# A nanobody against acylphosphatase

The target is acylphosphatase from Candidatus Cloacimonadota.

Target sequence: MRTLHIIATGIVQGVCFRYFTSYNARQFGIHGYVKNLSNGDVEIIAQGETQNLQPFLEKLKLGPPAARIDDIKIEEDPEQIEYDSFEITY

Starting nanobody, numbered sequentially: EVQLVESGGGLVQTGGSLRLSCTASGSISRFENMGWYRQVPGTQYELVAGIIDYRHIVYEDSVKGRFTISRDNAKNTLYLQMNSLKPEDTGMYYCAGLSYASREKSWGQGTQVTVSS

Co-folded model of the target and the binder:
Amino acid sequence: MRTLHIIATGIVQGVCFRYFTSYNARQFGIHGYVKNLSNGDVEIIAQGETQNLQPFLEKLKLGPPAARIDDIKIEEDPEQIEYDSFEITY
Amino acid sequence: EVQLVESGGGLVQTGGSLRLSCTASGSISRFENMGWYRQVPGTQYELVAGIIDYRHIVYEDSVKGRFTISRDNAKNTLYLQMNSLKPEDTGMYYCAGLSYASREKSWGQGTQVTVSS
């Protein structure tokens, strides 16, 4: 069980990216959240087993059709928060 | 590279309907994800409606209940049925697709929708 803190930069808001992320998180059994940040980036907390996180991250790097992903920063999240769902938050 | 072409835009009165079509130079079945996006000049693109993984449909809140996205593999076409149109629906409408296997993103030229009072 790992928890990743992810920041996506580019054309990532208003282009279905949060819906795309939430859908794929649920398909791979990933818990956490996705959130638009005021600076135009998208923040994602992704919690799951490494074998499930890897394909989820591959989908995020592609993004939905209208998204342009300029950068994805991935760090281990030091917080010990347990998530039981994946939510779009605000 | 697969080309997407939108059609069906035009001028319509408030309360009217339009049906947009998006055809592909190859088969649309290659795109697991497709969607309709719109832009008023000088603004950002916004999602109107999308299909994720062939069948998970999402709508922007302001169009829910009025617009319907669908795809017809036999006709090689993605549709957007737009009912109860409002002036704020005016914009250039674009069709877009994503293929995971080829890592291809395709984006059309757009079709203009103008809704008059």
């Amino acid at each position: 069980m790992r928890t990743l803190h992810i920041i996506a930069t580019g054309i990532v808001q208003g282009v279905c990216f949060r819906y795309f992320t939430s859908y794929n998180a649920r398909q791979f059994g990933i818990h956490g959240y996705v959130k638009n940040l005021s600076n135009g980036d998208v923040e994602i907390i992704a919690q799951g087993e490494t074998q499930n996180l890897q394909p989820f991250l591959e989908k995020l790097k592609l993004g939905p059709p209208a998204a342009r992903i300029d950068d994805i920063k991935i760090e281990e999240d030091p917080e010990q928060i347990e998530y039981d769902s994946f939510e779009i938050t605000y | 590279e697969v080309q997407l072409v939108e059609s069906g835009g035009g001028l319509v009165q408030t309360g009217g309907s339009l049906r947009l079509s998006c055809t592909a130079s190859g088969s649309i079945s290659r795109f697991e994800n497709m969607g309709w996006y719109r832009q008023v000049p000088g603004t950002q693109y916004e999602l109107v409606a999308g299909i994720i993984d062939y069948r998970h449909i999402v709508y922007e809140d302001s169009v829910k209940g009025r617009f319907t996205i669908s795809r017809d593999n036999a006709k090689n076409t993605l549709y957007l049925q737009m009912n109860s149109l409002k002036p704020e629906d005016t914009g250039m409408y674009y069709c877009a697709g994503l293929s995971y296997a080829s890592r291809e993103k395709s984006w059309g030229q757009g079709t203009q929708v103008t809704v008059s009072s």

All structures and binding changes here are computed predictions, not laboratory measurements.

## CDR2 and CDR3

Problem: What do the nanobody substitutions Ile57→Val in CDR2 and Gly97→Phe in CDR3 do to the starting design?

Solution: Predicted binding is reduced. In the parent, Ile57 has no stable target contact and Gly97 only grazes target Pro65. The variant cannot be placed reliably, and neither substitution can be singled out.

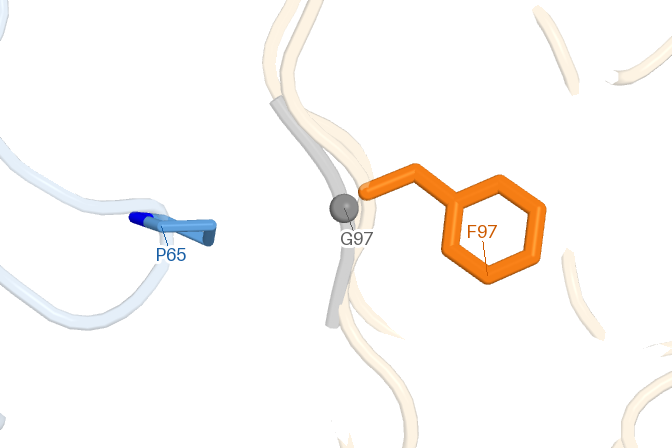
Gly97→Phe beside Pro65, with the old residue gray, the new orange and the target blue. These views use one predicted model apiece and draw its polar contacts as dashes; a bond that most other predictions lack is treated as absent in the text.

Problem: How does the parent respond to His56→Phe and Tyr59→Phe in CDR2, with Tyr100→Phe in CDR3?

Solution: Predicted binding is essentially unchanged, so the parent stays. Position 56 still rests on target Tyr23, and 59 still brushes Tyr19. Phe100 keeps target Lys59 and Leu62 while trading Phe20 for Glu58. Keeping all three rings aromatic probably preserves similar packing.

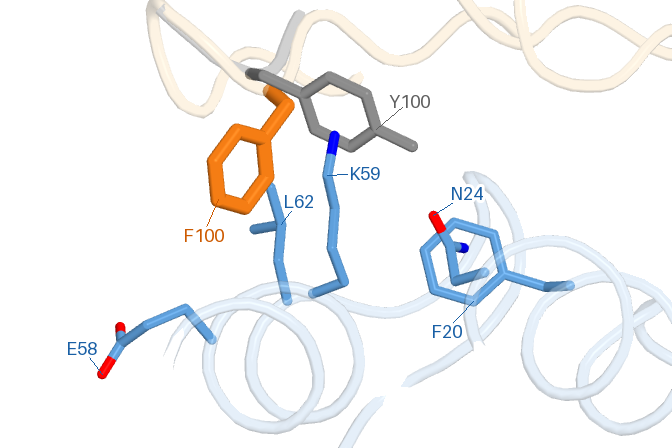
Tyr100→Phe with target Phe20, Glu58, Lys59 and Leu62.

Problem: What follows from Leu98→Arg, Tyr100→Trp and Arg103→Asp, all in CDR3?

Solution: The design underperforms in silico. The original residues together cover target Phe20, Lys59, Leu62 and Pro65, and the variant has no dependable pose. Arginine may suit this largely nonpolar patch poorly, though the substitutions are not separated.

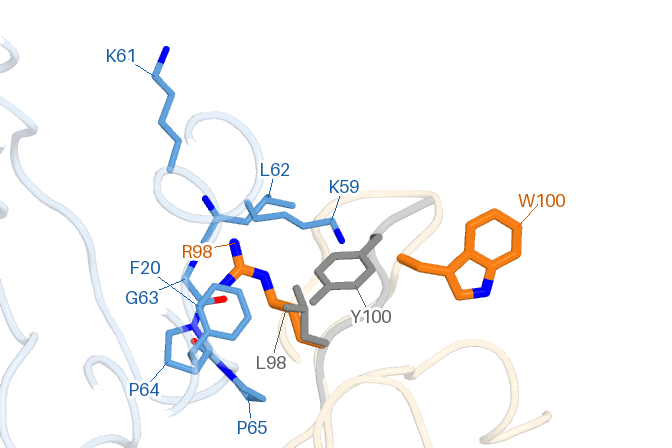
Leu98→Arg and Tyr100→Trp laid onto the parent's pose, with target Phe20, Lys59, Leu62 and Pro65.

Problem: What about Gly97→Val alone?

Solution: Predicted affinity is lower, and the starting design remains the parent. Glycine's marginal contact with target Pro65 explains little, and the variant's placement is uncertain. A β-branched residue might disturb the base of CDR3 in this background.

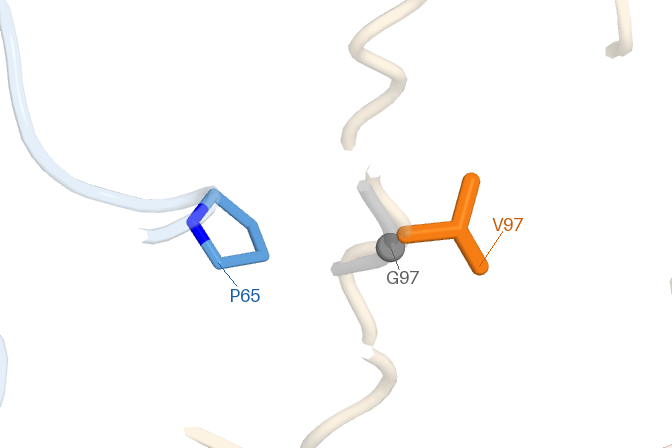
Gly97→Val beside target Pro65.

## CDR1 and the neighboring loops

Problem: How does Asn33→Phe in CDR1 fare alongside Asp53→Gly in CDR2 and Gly97→Phe?

Solution: This design comes out far ahead in the prediction and becomes the parent. Asn33 lay against target Pro65, whereas Phe33 also reaches Cys16, plausibly filling a nonpolar space. Gly53 gives up aspartate's hydrogen bond and most of its contact with target Tyr23, while Phe97 only skims Pro65.

Elsewhere, nanobody Gln44 gains a hydrogen bond to the target's Gln13 backbone, and Leu47 gains packing on Val15. Nanobody Lys105 picks up packing on target Leu62 as Arg103 loses it, but drops its bond to Ala67. The credit belongs to the combination, which includes a substitution seen earlier in an unfavorable pair.

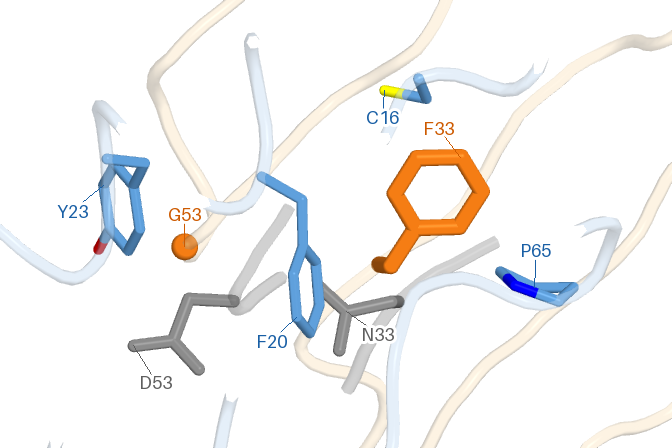
Asn33→Phe and Asp53→Gly with target Cys16, Phe20, Tyr23 and Pro65.

Problem: What is the effect of Glu32→Asn in CDR1?

Solution: Predicted binding is improved, and Asn32 is carried forward. Neither residue touches the target consistently, so contacts do not explain the gain. Removing a charge might influence the loop that presents Phe33.

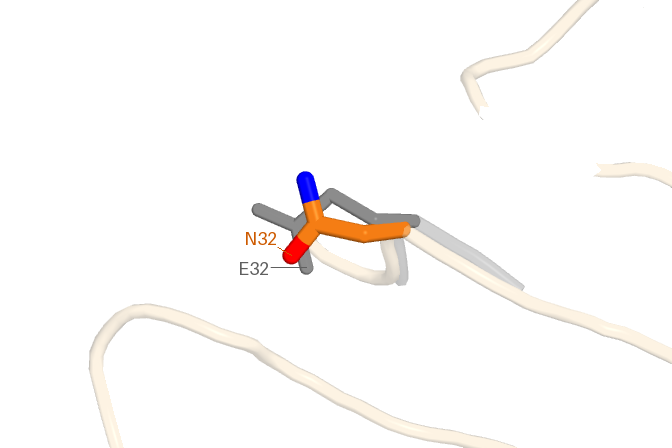
The nanobody's Glu32→Asn substitution.

Problem: How do Arg30→Ser in CDR1 and Arg55→Glu in CDR2 compare with this parent?

Solution: The pair outperforms it in silico and gives the new parent. Neither position has a lasting target contact before or after. Lower positive charge or altered loop shape could contribute, but the cause is unresolved.

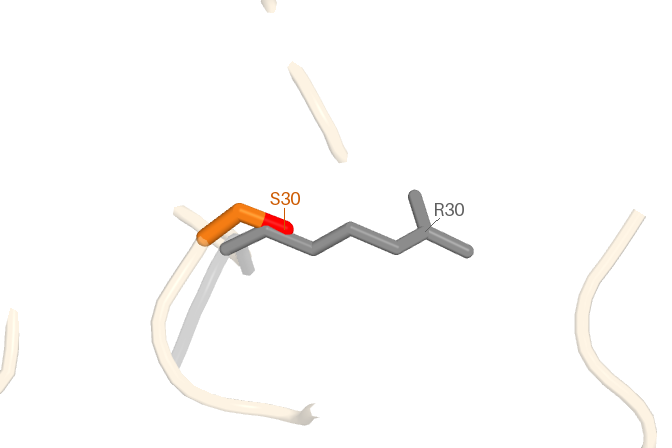
The nanobody's Arg30→Ser substitution.

## Facing the target's helices

Problem: What happens with Ile52→Phe and Tyr59→Val in CDR2, plus Leu98→Lys in CDR3?

Solution: Predicted affinity is much lower. In the parent, Ile52 lies against target Tyr19 and Tyr23, Tyr59 grazes Tyr19, and Leu98 nestles among Phe20, Leu62 and Pro65. No reliable complex emerges for the variant. Burying a charge at 98 is a plausible cost, as with arginine, but crowding at 52 could also matter.

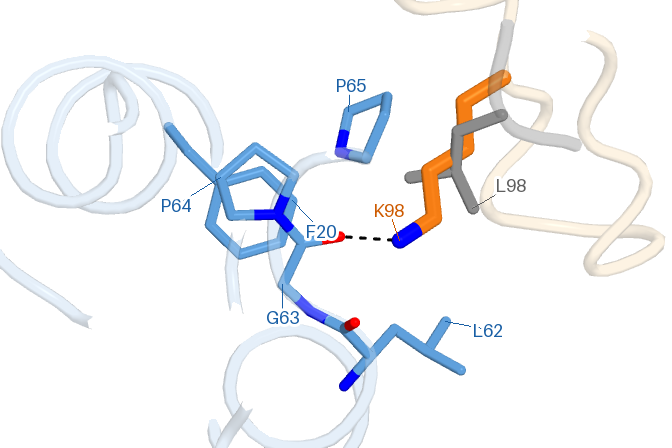
Leu98→Lys with target Phe20, Leu62 and Pro65.

Problem: What does Tyr100→His do by itself?

Solution: It is computed to be strongly unfavorable. In this parent, Tyr100 contacts target Phe20, Lys59 and Leu62 and hydrogen-bonds to Asn24. Histidine keeps only a glancing contact with Lys59. Its smaller, more polar ring probably cannot cover this surface, which fits the earlier tolerance of phenylalanine.

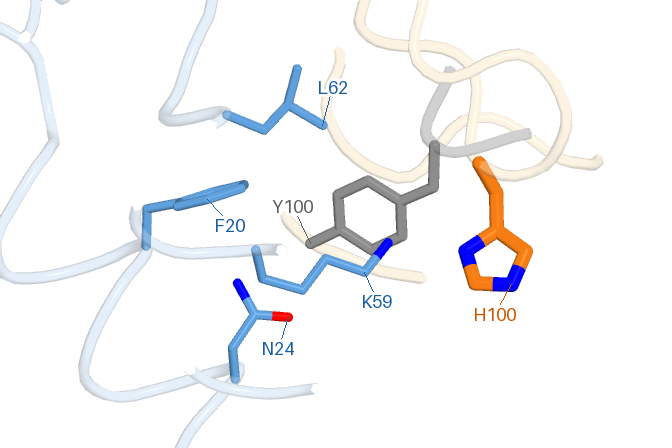
Tyr100→His with target Phe20, Asn24, Lys59 and Leu62.

Problem: Where does Phe33→Leu, combined with His56→Ile and Val58→Glu in CDR2, leave the design?

Solution: It falls far behind in the prediction. Leu33 keeps target Pro65 but loses Cys16, Ile56 no longer holds Tyr23, and Glu58 scarcely meets Tyr19, where valine packed. Nanobody Tyr37 also loses its hydrogen bond to target Val15, Leu47 its packing there, and Tyr100 its contact with Leu62. The interface appears to loosen broadly, with no single cause isolated.

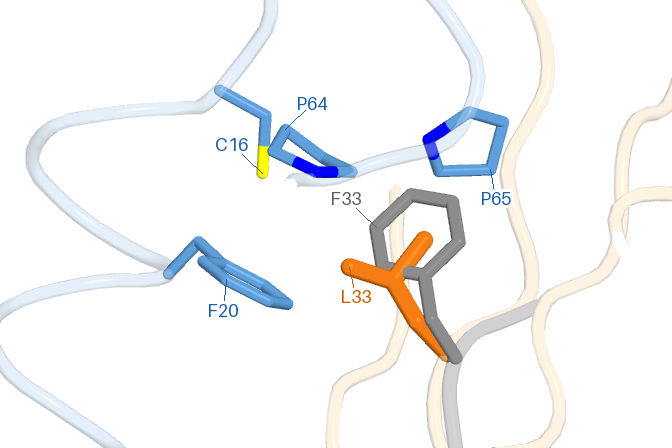
Phe33→Leu with target Cys16, Phe20 and Pro65.

## Around target Leu62 and Pro65

Problem: How do Phe97→Ile and Lys105→Phe in CDR3 affect the prediction?

Solution: Predicted binding is sharply reduced, and the pose becomes uncertain. Phe97 hardly touches target Pro65, but Lys105 packs against Leu62 and Pro65 and hydrogen-bonds to the backbone of Leu62 and Pro64. Phenylalanine's side chain cannot donate those bonds, a likely cost, although Ile97 may contribute.

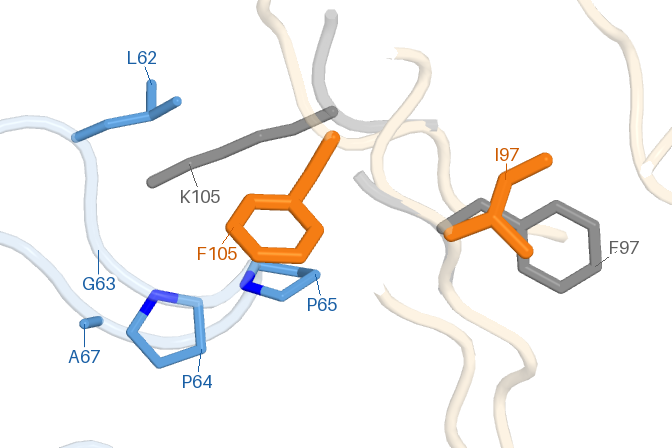
Lys105→Phe and Phe97→Ile laid onto the parent's pose, with target Leu62, Pro64 and Pro65.

Problem: What comes of His56→Phe, Phe97→Val and Tyr100→Trp together?

Solution: The design comes out behind in the prediction. Phe56 adds target Tyr19 to its Tyr23 contact, Val97 still just brushes Pro65, and nanobody Lys105 gains a bond to the target's Gly63 backbone. Trp100 retains tyrosine's packing partners but touches Asn24 without the hydrogen bond. That loss may matter, as may the change at 97; extra contacts evidently guarantee no gain.

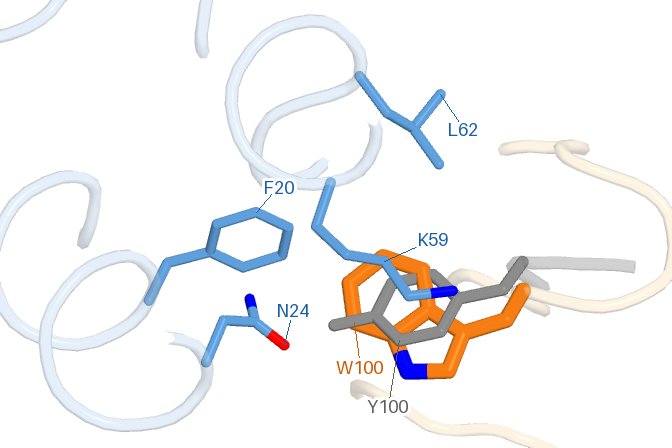
Tyr100→Trp with target Phe20, Asn24, Lys59 and Leu62.

Problem: What does Lys105→Tyr do alone?

Solution: Predicted affinity drops steeply. Tyrosine keeps lysine's packing and its bond to target Leu62, bonds to Gly63 instead of Pro64, and packs on Pro64. Nanobody Tyr37 even gains a bond to the target's Pro65 backbone. These contacts do not explain the drop, but lysine's flexible, charged tip may suit the backbone carbonyls better than either aromatic replacement.

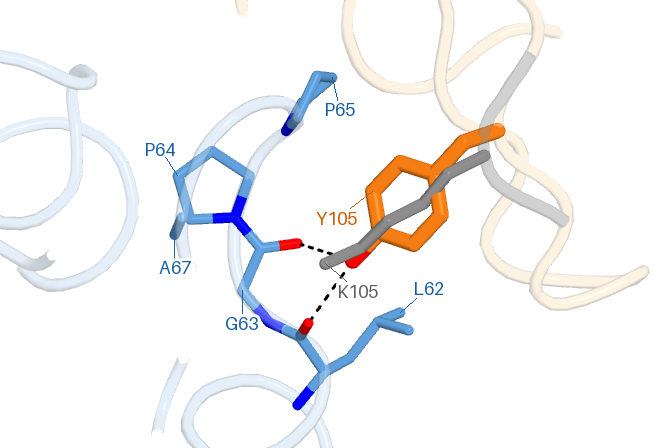
Lys105→Tyr with target Leu62, Gly63, Pro64 and Pro65.

Problem: What is the result of Arg103→Val in CDR3?

Solution: The substitution is computed to be unfavorable. Arg103 again lies against target Leu62 in this parent, while valine barely reaches it. Arginine's long aliphatic stem probably supplies the needed length.

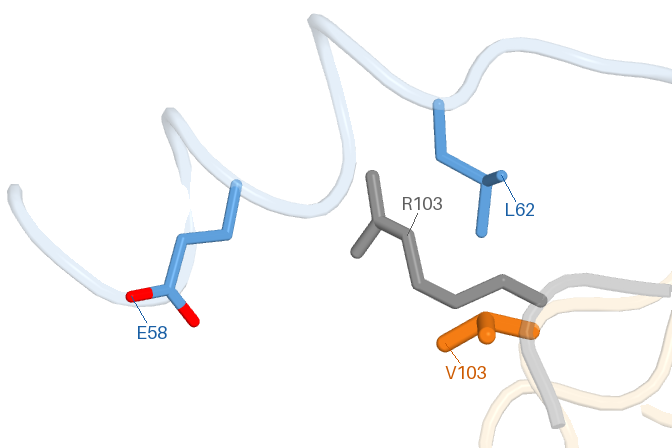
Arg103→Val with target Glu58 and Leu62.

Problem: How do Phe33→Met and Leu98→Met perform?

Solution: They underperform badly in silico, with no trustworthy pose. Both original residues press on target Pro65, with Phe33 extending to Cys16 and Leu98 to Phe20 and Leu62. Methionine is also nonpolar, so shape or rigidity probably matters at one or both positions.

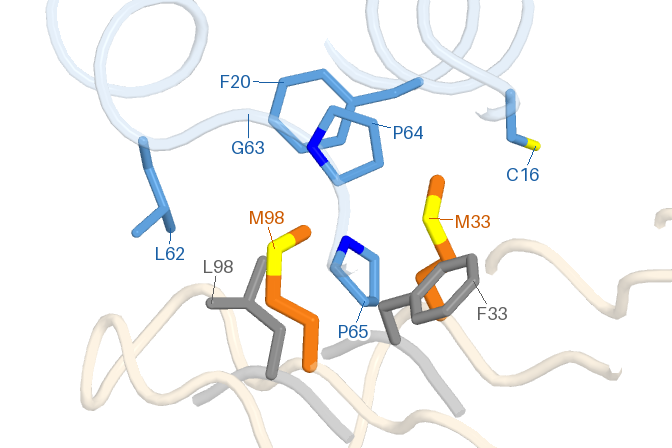
Leu98→Met and Phe33→Met with target Cys16, Phe20, Leu62 and Pro65.

Problem: What do Phe33→His, Ile52→Lys and Gly53→Val do together?

Solution: Predicted binding is greatly reduced, and the variant cannot be positioned with confidence. Polar groups replace the nonpolar ones facing target Cys16 and Pro65 (position 33) and Tyr19 and Tyr23 (position 52). Valine adds bulk where glycine grazed Tyr23. Any of these could be responsible.

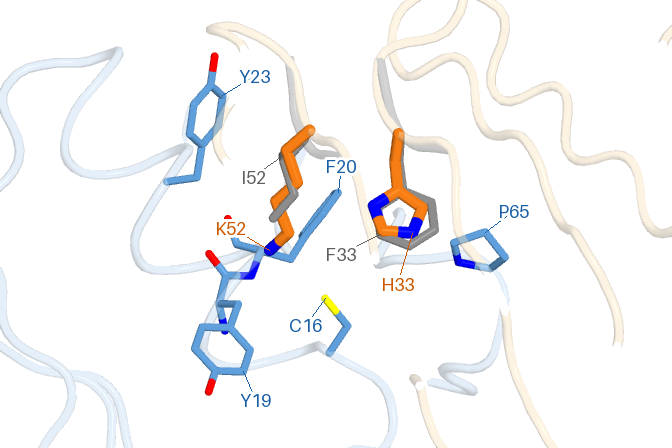
Ile52→Lys and Phe33→His laid onto the parent's pose, with target Cys16, Tyr19, Tyr23 and Pro65.

## The whole interface

The best design carries Arg30→Ser, Glu32→Asn, Asn33→Phe, Asp53→Gly, Arg55→Glu and Gly97→Phe. It comes out far ahead of the start in the prediction, with a confidently modelled interface.

Its sequence: EVQLVESGGGLVQTGGSLRLSCTASGSISSFNFMGWYRQVPGTQYELVAGIIGYEHIVYEDSVKGRFTISRDNAKNTLYLQMNSLKPEDTGMYYCAFLSYASREKSWGQGTQVTVSS

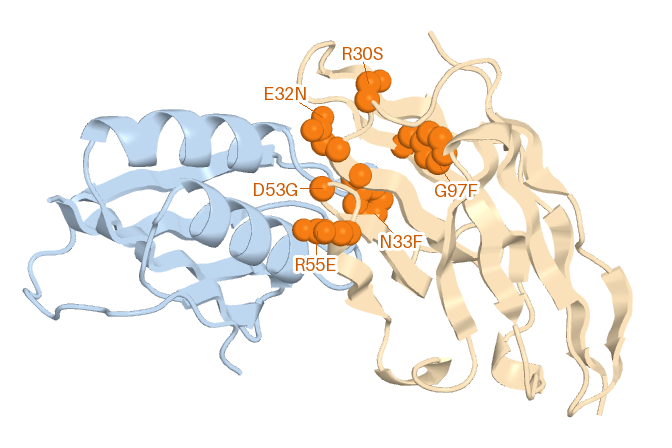
The whole complex, with the target pale blue, the nanobody pale orange and substituted side chains as orange spheres.

The predictions favor well-shaped nonpolar side chains around target Pro65: Phe33 reaching to Cys16, and Leu98 reaching to Phe20 and Leu62. They also favor nanobody Tyr100 spanning target Phe20, Asn24, Lys59 and Leu62, Lys105 bonding to the backbone near Pro64, and the long Arg103 against Leu62. Single substitutions support these three choices most directly.

In CDR2, the favored design sets nonpolar Ile52 and Val58 and a ring at 56 against target Tyr19 and Tyr23. Framework residues Tyr37, Gln44, Leu47 and Trp107, none of them varied, hold the target's Ile11–Cys16 and Pro65–Ala66 loop segments.

The predictions argue against histidine at 100, aromatic rings at 105 and a short valine at 103. Less certainly, since these came only in combinations, they discourage charges at 52, 58 and 98, and replacing Phe33 with leucine, methionine or histidine.